Lecture notes: an antibody Fv against an Xcc1710-like domain-containing protein

The target is an Xcc1710-like domain-containing protein from Coxiellaceae; the sequence shown may be one domain of it. The binder is an antibody Fv with a heavy chain (HC) and a light chain (LC). Structures and outcomes alike were computed, the binding labels being derived from the modelled interfaces; nothing was measured, and whether any candidate really binds is unknown.

Target sequence: MLLTENIGVGNYRIQSYDSKSVLINETLYTSSVVVFPSVLIENWGPKSLEDIKIRHFRSIFSLNPETIILGTGRKFSFLDPEKLELLLQQKIGIECMDTGAACRTYSALNSQGRRVAAALII

Starting design: VH: EVQLVESGGGLVQPGGSLRLSCAASGFTIDFSWMHWVRQAPGKGLEWVAAIFPIAGATYYADSVKGRFTISADTSKNTAYLQMNSLRAEDTAVYYCSRFSQYYAFDVWGQGTLVTVSS VL: DIQMTQSPSSLSASVGDRVTITCRASQDIRGFLAWYQQKPGKAPKLLIYSASSLFSGVPSRFSGSRSGTDFTLTISSLQPEDFATYYCQQSKSSEFTFGQGTKVEIK

Modelled complex:
Amino acid sequence: MLLTENIGVGNYRIQSYDSKSVLINETLYTSSVVVFPSVLIENWGPKSLEDIKIRHFRSIFSLNPETIILGTGRKFSFLDPEKLELLLQQKIGIECMDTGAACRTYSALNSQGRRVAAALII
Amino acid sequence: EVQLVESGGGLVQPGGSLRLSCAASGFTIDFSWMHWVRQAPGKGLEWVAAIFPIAGATYYADSVKGRFTISADTSKNTAYLQMNSLRAEDTAVYYCSRFSQYYAFDVWGQGTLVTVSS
Amino acid sequence: DIQMTQSPSSLSASVGDRVTITCRASQDIRGFLAWYQQKPGKAPKLLIYSASSLFSGVPSRFSGSRSGTDFTLTISSLQPEDFATYYCQQSKSSEFTFGQGTKVEIK
């Protein structure tokens, strides 16, 4: 019997996170990444929430996710309201949380077949 | 219709414990920032605690750290606030609220009164 | 902690008056500010988010503005249902703080 875990959902799974790195499909990443079921964006660019520009979200817009889960690093922080308003104009939701919480949220929603993008600052 | 309903308030002696509940309807709390905000009689609003249930992420005001624990049961669509080592200054109406993508509290319950008195 | 100082603590006004309430943050909070209305015995209601954005269903007589660390809530023409206490709240820090409130009373 073929398991349904990879039918209609992506093949990128977050396996662990330790504040310095994230393990995705057996590969360890030490730079900020975007994880989507069907796509992985390595070396996303931002090293901190302050580094995020609107251009960093453009590649994520093309994935058309239901929601962006923004992992803000070790500490929880909020995206600037100005940047938030621009994202909301694209009709794509965003939720901010520390990166560990973002990893857990992506894993739970991905296992349900939800199309969410985890944008992880590491 | 989106609603939050608090329960579990009452009279308790200093040093005692009390557990508050916040039942949500019209949305699921799994993927929502759920908060407790309190208001002492005749006073302003004070933030207490937050949870993002699906991730189990929790945050607390310094005034309650170590004494209060926020939790959620997503199968019951309910958030909780366990309050231990209660003090007279914890006397307040406790509101449950949802913190939205607008970076603001957009849904509030009616509140439940906690009185800590000898 | 970021302190939010509201002024005045109370004011009296008549229906039709223009009412202005201010809130000052103890440090730069960018646009991370919301305004709430609370009537006696009721929970607060969101009016303004992101300093100046009107929440859905809120009458257009309410507006918010920012100048540096000073924030203003304006009611352009006070209505009978607007007599309430108003609170500002910052969300720049994860330890959210509220102003002490401004009570708007009928003259």

Residues are numbered sequentially along each chain shown. In the starting model, HC Phe31, Ile54 and Ala55 lay against helical target residues between Ala101 and Leu109, while HC Trp33 and Phe52 covered the strand around target Glu95 to Met97. HC Tyr59 met target Phe76 and Asp98. The third heavy-chain loop placed Phe99 and Tyr103 near target Phe78, with Gln101 beside Gly93 and Ile94. On the light chain, Arg30 paired with target Asp80, Phe32 spanned target Phe78 to Pro81, Ser94 touched Phe76 and Phe96 touched Phe78.

Each candidate below was built on the parent sequence, meaning the best design at that point. When several replacements were made together, the outcome belongs to the group.

1. The first candidate carried HC Phe31Leu/Ser32Lys, in the first heavy-chain loop. Phe31 had packed against target Thr67, Ile69, Glu95, Thr105 and Leu109; Ser32 had no steady contact. The pair was predicted to be beneficial, and this candidate became the parent sequence. Leu31 kept only Leu109, Lys32 lightly touched Glu95, and the unchanged HC Asp30 formed a salt bridge with target Arg114. A positive charge near Glu95 may have helped, although the two replacements were not separated.

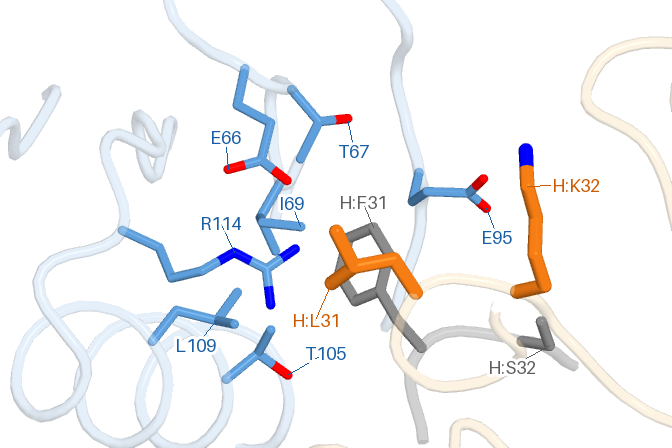
Close-up of HC Phe31Leu/Ser32Lys, with the old side chains gray, the new ones orange and target residues including Glu95, Leu109 and Arg114 blue. Only one of the repeated predictions is pictured each time, with dashes for its possible hydrogen bonds; the text follows the consensus of the predictions, so the two can differ.

2. The next candidate carried HC Phe52Gly/Ile54Phe/Tyr59Arg, all in or beside the second heavy-chain loop. Phe52 had packed on target Glu95 and Met97, Ile54 on Thr105, Ala108 and Leu109, and Tyr59 on Phe76 with a hydrogen bond to Asp98. Together the replacements were predicted to be strongly deleterious, so the parent sequence was kept. The model did not place the new residues reliably, so their contacts cannot be read. Glycine has no side chain to cover Met97 as Phe52 did, which may be part of the cause.

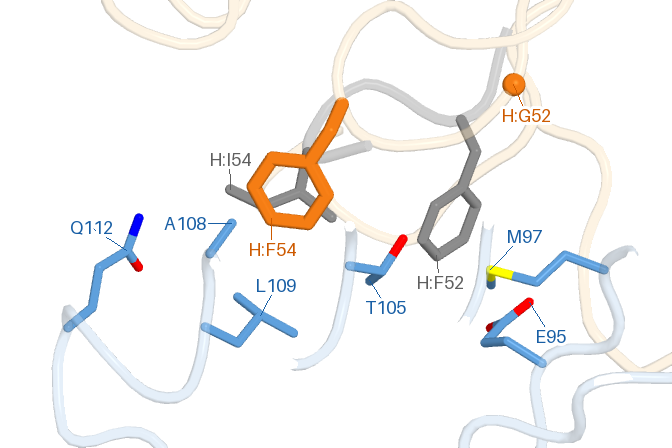
Close-up of HC Phe52Gly/Ile54Phe, with target Glu95, Met97, Thr105, Ala108 and Leu109.

3. Here the replacements were HC Ala55Asp and LC Gly31Arg/Ser91Trp. In the parent sequence, HC Ala55 packed on target Thr105, LC Gly31 grazed Pro81 and LC Ser91 grazed Phe78. The candidate was predicted to be deleterious and was not carried forward. None of the three new side chains had a trustworthy position. One possibility is that the larger, charged or bulky side chains fitted poorly where small residues had sat, but the model cannot show which one mattered.

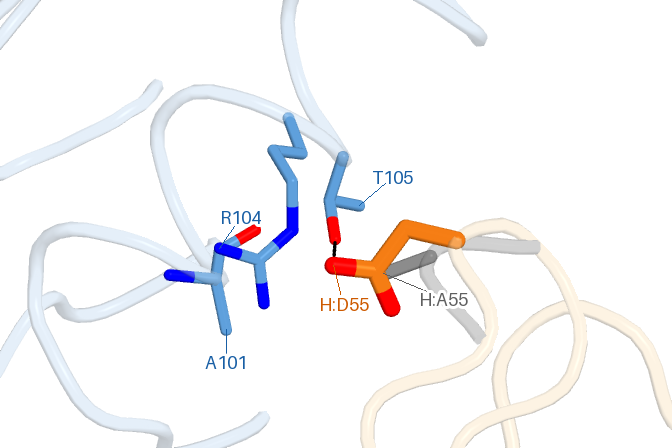
Close-up of HC Ala55Asp, with target Ala101, Arg104 and Thr105.

4. This candidate combined HC Phe52Leu/Tyr103Met with LC Phe96Gly. Phe52 lay on target Glu95 and Met97. Tyr103 packed on Phe78, Leu79, Pro81 and Leu84, and its side chain hydrogen-bonded to the backbone of Leu79. LC Phe96 covered Phe78. A strongly deleterious effect was predicted, leaving the parent sequence unchanged. The altered residues again had no dependable placement. All three replacements removed an aromatic ring from a largely apolar surface, and that shared loss is a reasonable suspect.

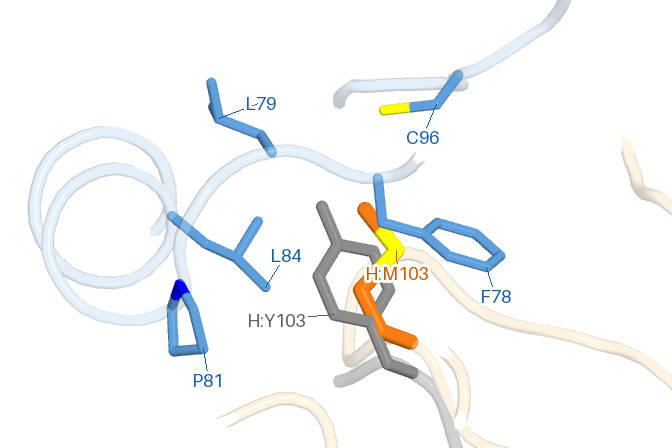
Close-up of HC Tyr103Met, with target Phe78, Leu79, Pro81 and Leu84.

5. The replacements were HC Gln101Ile/Ala104Gly and LC Glu95Gln. Gln101 packed on target Leu88 and Gly93; the other two residues had no steady contact. This candidate was predicted to be beneficial and became the parent sequence. Ile101 reached Phe78, Leu84, Ile94, Glu95 and Cys96, while Gly104 and Gln95 stayed clear of the target. The loop also shifted its contacts: HC Tyr102 now packed on Leu84 and Leu87 and hydrogen-bonded to the backbone of Ile92, whereas Tyr103 gave up Phe78, Leu84 and its bond to Leu79. Greater apolar contact around residue 101 may explain the gain, though the group was not taken apart.

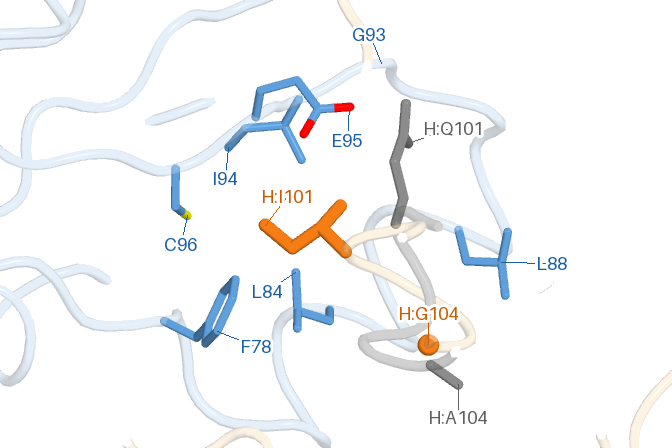
Close-up of HC Gln101Ile/Ala104Gly, with target Phe78, Leu84, Ile94, Glu95 and Cys96.

6. Next came HC Asp30Ser/Ser100Asn and LC Phe55Tyr. Asp30 held the salt bridge to target Arg114; neither Ser100 nor Phe55 had a steady contact. The group was predicted to be beneficial, and it was carried forward as the parent sequence. Ser30 lost the salt bridge, and Asn100 and Tyr55 made no steady contact of their own. HC Trp33 gained packing on Met97, but the contacts do not clearly explain the improvement.

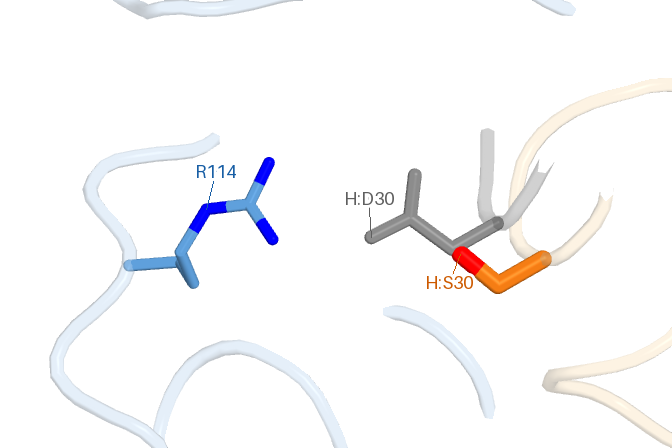
Close-up of HC Asp30Ser, with target Arg114.

7. This candidate carried HC Phe52Val/Tyr102Thr/Tyr103Trp. Phe52 packed on target Glu95 and Met97. Tyr102 packed on Leu84, Leu87, Leu88 and Ile94 and hydrogen-bonded to the backbone of Ile92, while Tyr103 packed on Leu88. The prediction was strongly deleterious, and the parent sequence remained in place. Val52 only brushed Met97, Thr102 kept Leu88 alone, and Trp103 had no steady contact. HC Lys32 gained a salt bridge with Glu95 and LC Ser50 reached Pro81, but HC Trp33 lost Met97 and HC Tyr59 lost Phe76. The smaller side chains at 52 and 102 probably left apolar surface uncovered.

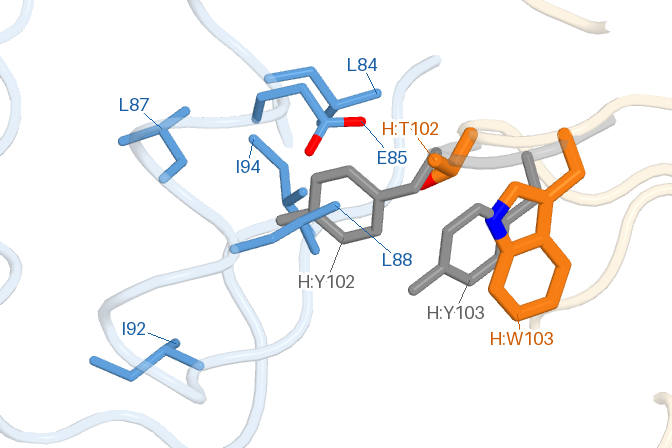
Close-up of HC Tyr102Thr/Tyr103Trp, with target Leu84, Leu87, Leu88, Ile92 and Ile94.

8. HC Tyr102Arg was paired with LC Tyr49His. HC Tyr102 had the leucine, isoleucine and backbone contacts just described; LC Tyr49 lightly touched target Glu85 and Leu88. The candidate was predicted to be deleterious, and its replacements were dropped. Arg102 formed a salt bridge with Glu85 and still packed on Leu88, but its other contacts disappeared. His49 had no steady contact, and HC Tyr103 lost Leu88. The new charge pair apparently did not make up for the lost apolar packing.

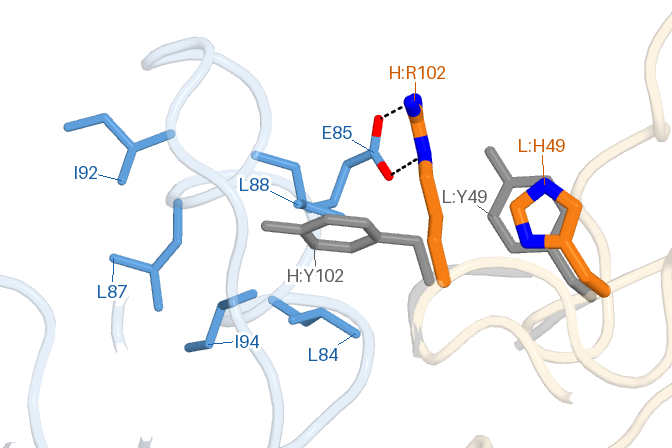
Close-up of HC Tyr102Arg and LC Tyr49His, with target Leu84, Glu85, Leu87, Leu88, Ile92 and Ile94.

9. The replacements were HC Ile101Gln and LC Arg30Lys/Ser91Trp. Ile101 packed on target Phe78, Leu84, Ile94, Glu95 and Cys96; LC Arg30 made a salt bridge with Asp80; LC Ser91 packed on Phe78. Together they were predicted to be neutral, and the parent sequence was retained. Gln101 kept Phe78, Glu95 and Cys96 and added hydrogen bonds to Glu95 and the Cys96 backbone. Lys30 preserved the salt bridge, and Trp91 still met Phe78. HC Tyr102 gained Glu85 but lost Leu87 and its bond to Ile92, while HC Tyr103 lost Leu88. New polar contacts may have balanced the lost packing.

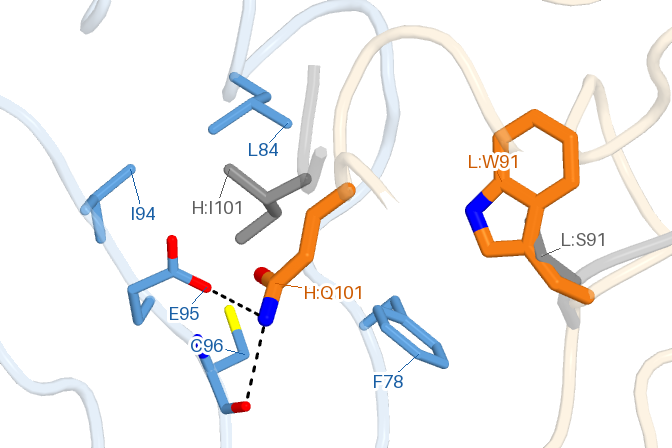
Close-up of HC Ile101Gln and LC Ser91Trp, with target Phe78, Leu84, Ile94, Glu95 and Cys96.

10. This candidate combined HC Trp33Gln/Phe52Tyr with LC Ser53His. Trp33 packed on target Phe76 and Met97 and hydrogen-bonded to the backbone of Cys96. Phe52 covered Glu95 and Met97, and LC Ser53 grazed Glu85. A strongly deleterious outcome was predicted, so the parent sequence continued. Tyr52 took over the contacts with Phe76, Met97 and the Cys96 backbone, but Gln33 merely touched Phe78. His53 behaved like the serine. HC Ile54 lost Ala108, and HC Tyr59 lost its bond to Asp98. Replacing the large aromatic Trp33 with a smaller polar residue is a likely contributor.

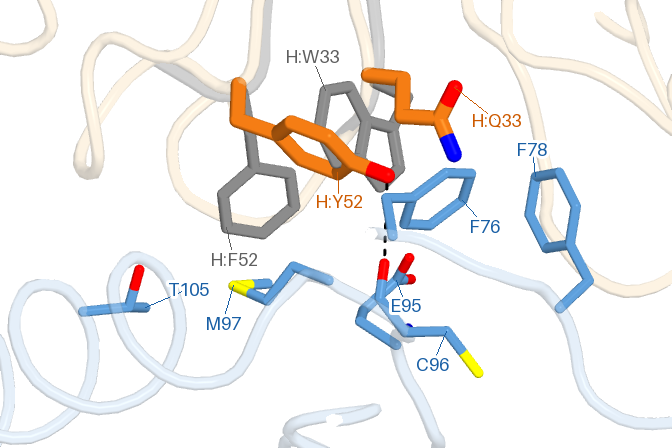
Close-up of HC Trp33Gln/Phe52Tyr, with target Phe76, Glu95, Cys96 and Met97.

11. Three light-chain replacements were made: Gly31Ile/Phe32Arg/Tyr49Met. Gly31 grazed target Pro81, Phe32 packed on Phe78, Leu79, Asp80 and Pro81, and Tyr49 lightly met Glu85 and Leu88. The group was predicted to be deleterious and went no further. Ile31 packed more firmly on Pro81, and LC Ser50 joined it there. Arg32 kept only Phe78 and Pro81, and Met49 had no steady contact. On the heavy chain, Ile101 lost Glu95, Tyr102 lost Leu87 and Tyr103 lost Leu88. A charged residue at 32 may suit this mostly apolar patch poorly.

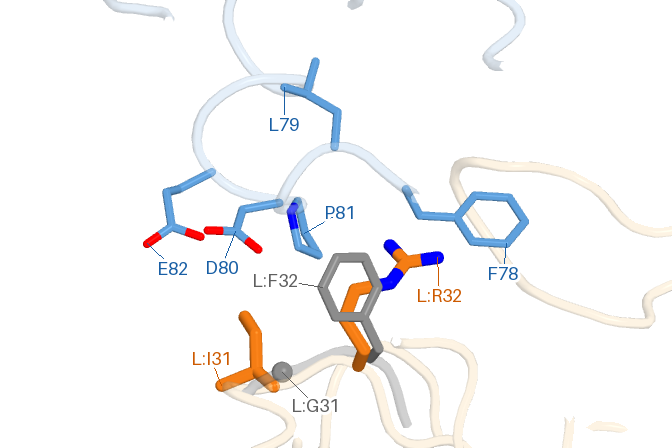
Close-up of LC Gly31Ile/Phe32Arg, with target Phe78, Leu79, Asp80 and Pro81.

12. HC Ile54Val was combined with LC Gly31Tyr. Ile54 packed on target Thr105, Ala108 and Leu109; Gly31 grazed Pro81. The combination was predicted to be deleterious, and the parent sequence held. Val54 kept Thr105 and Leu109 but lost Ala108, while Tyr31 touched Pro81 no more than glycine had. Valine's smaller side chain offers a modest explanation, although a cost from Tyr31 cannot be excluded.

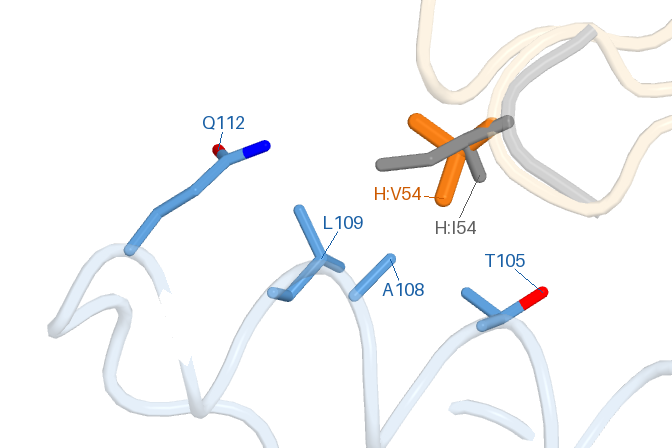
Close-up of HC Ile54Val, with target Thr105, Ala108 and Leu109.

13. The replacements were HC Tyr59Ile/Tyr103Asn and LC Arg30Thr. Tyr59 packed on target Phe76 and hydrogen-bonded to Asp98, Tyr103 packed on Leu88, and LC Arg30 held the salt bridge to Asp80. This candidate was predicted to be strongly deleterious and was set aside. The model gave no reliable position for any of the new residues. Threonine carries no charge to pair with Asp80, which may account for some of the loss; the shares of the other two are unknown.

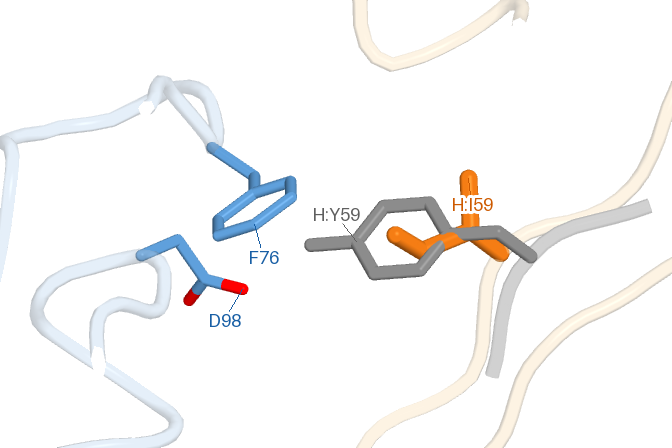
Close-up of HC Tyr59Ile, with target Phe76 and Asp98.

14. HC Tyr59His was paired with LC Phe32Met. Tyr59 had the same Phe76 and Asp98 contacts, and Phe32 spanned target Phe78 to Pro81. The pair was predicted to be beneficial and became the parent sequence. His59 kept Phe76 but lost the bond to Asp98; Met32 kept Leu79, Asp80 and Pro81 but lost Phe78. With fewer contacts than before, the model does not explain the gain.

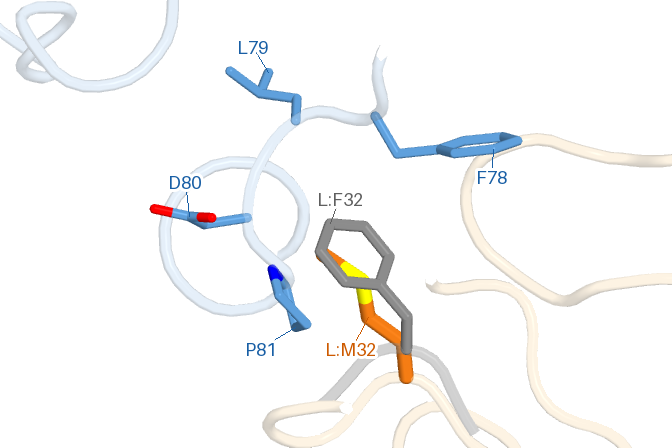
Close-up of LC Phe32Met, with target Phe78, Leu79, Asp80 and Pro81.

15. The same two positions changed again, as HC His59Met and LC Met32Trp. His59 packed on target Phe76, and Met32 on Leu79, Asp80 and Pro81. The candidate was predicted to be deleterious, and the parent sequence stayed as it was. Met59 retained Phe76, while Trp32 kept all of methionine's contacts and added Phe78. Those contacts give no reason for the decline.

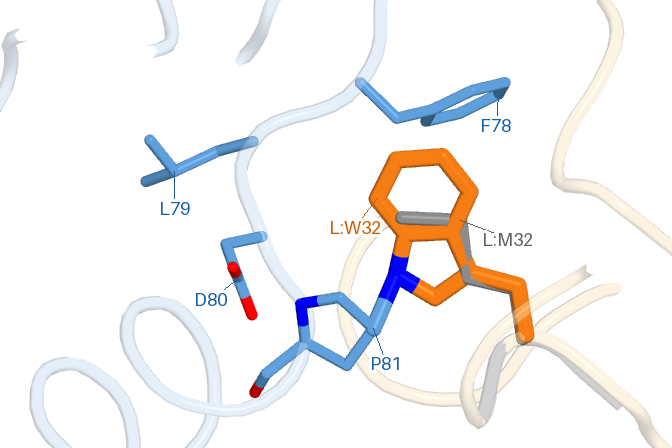
Close-up of LC Met32Trp, with target Phe78, Leu79, Asp80 and Pro81.

The best design overall was therefore the candidate with HC Tyr59His and LC Phe32Met, together with the replacements carried forward earlier. Relative to the starting design, it was predicted to be strongly beneficial.

Final design: VH: EVQLVESGGGLVQPGGSLRLSCAASGFTISLKWMHWVRQAPGKGLEWVAAIFPIAGATHYADSVKGRFTISADTSKNTAYLQMNSLRAEDTAVYYCSRFNIYYGFDVWGQGTLVTVSS VL: DIQMTQSPSSLSASVGDRVTITCRASQDIRGMLAWYQQKPGKAPKLLIYSASSLYSGVPSRFSGSRSGTDFTLTISSLQPEDFATYYCQQSKSSQFTFGQGTKVEIK

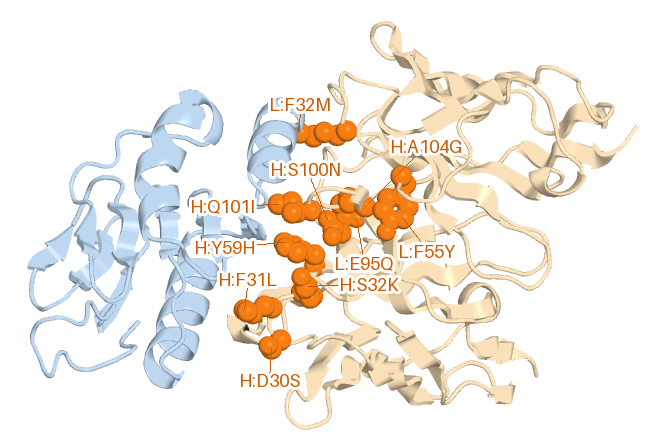
The whole final complex, with the target pale blue, the binder pale orange and the side chains that differ from the start shown as orange spheres.

What this target wants from a binder

The predictions favor a broad apolar and aromatic surface with a few well-placed polar contacts. In the second heavy-chain loop, Phe52 faced target Glu95 and Met97, and every group that replaced it, whether with glycine, leucine, valine or tyrosine, fared much worse. Ile54 suited Thr105, Ala108 and Leu109; neither phenylalanine nor valine appeared in a successful group. A small residue at 55 looks prudent, since the one group with aspartate there did worse. Trp33 is best kept for Met97 and the Cys96 backbone.

In the third heavy-chain loop, Tyr102 served the patch of Leu84, Leu87, Leu88 and Ile94 and also bonded to the Ile92 backbone. Threonine and arginine gave up much of that, in groups that did worse. Tyr103 is also worth keeping, though its replacements were never tested alone. Position 101 was more tolerant: isoleucine arrived with a gain, yet a later group returning to glutamine was neutral.

On the light chain, a positive charge at 30 suited target Asp80: lysine preserved the salt bridge in a neutral group, while threonine belonged to a strongly deleterious one. At 32, the predictions favor methionine, with arginine and tryptophan both in losing groups. Glycine at 31 and Phe96 are sensible to retain. At HC 59, histidine was favored in combination, but arginine, isoleucine and methionine were not.

The main things to avoid are shrinking the large side chains that cover apolar target surface, and trading that packing for a single new charge pair. Because most replacements were tested in groups, the advice for individual positions remains provisional.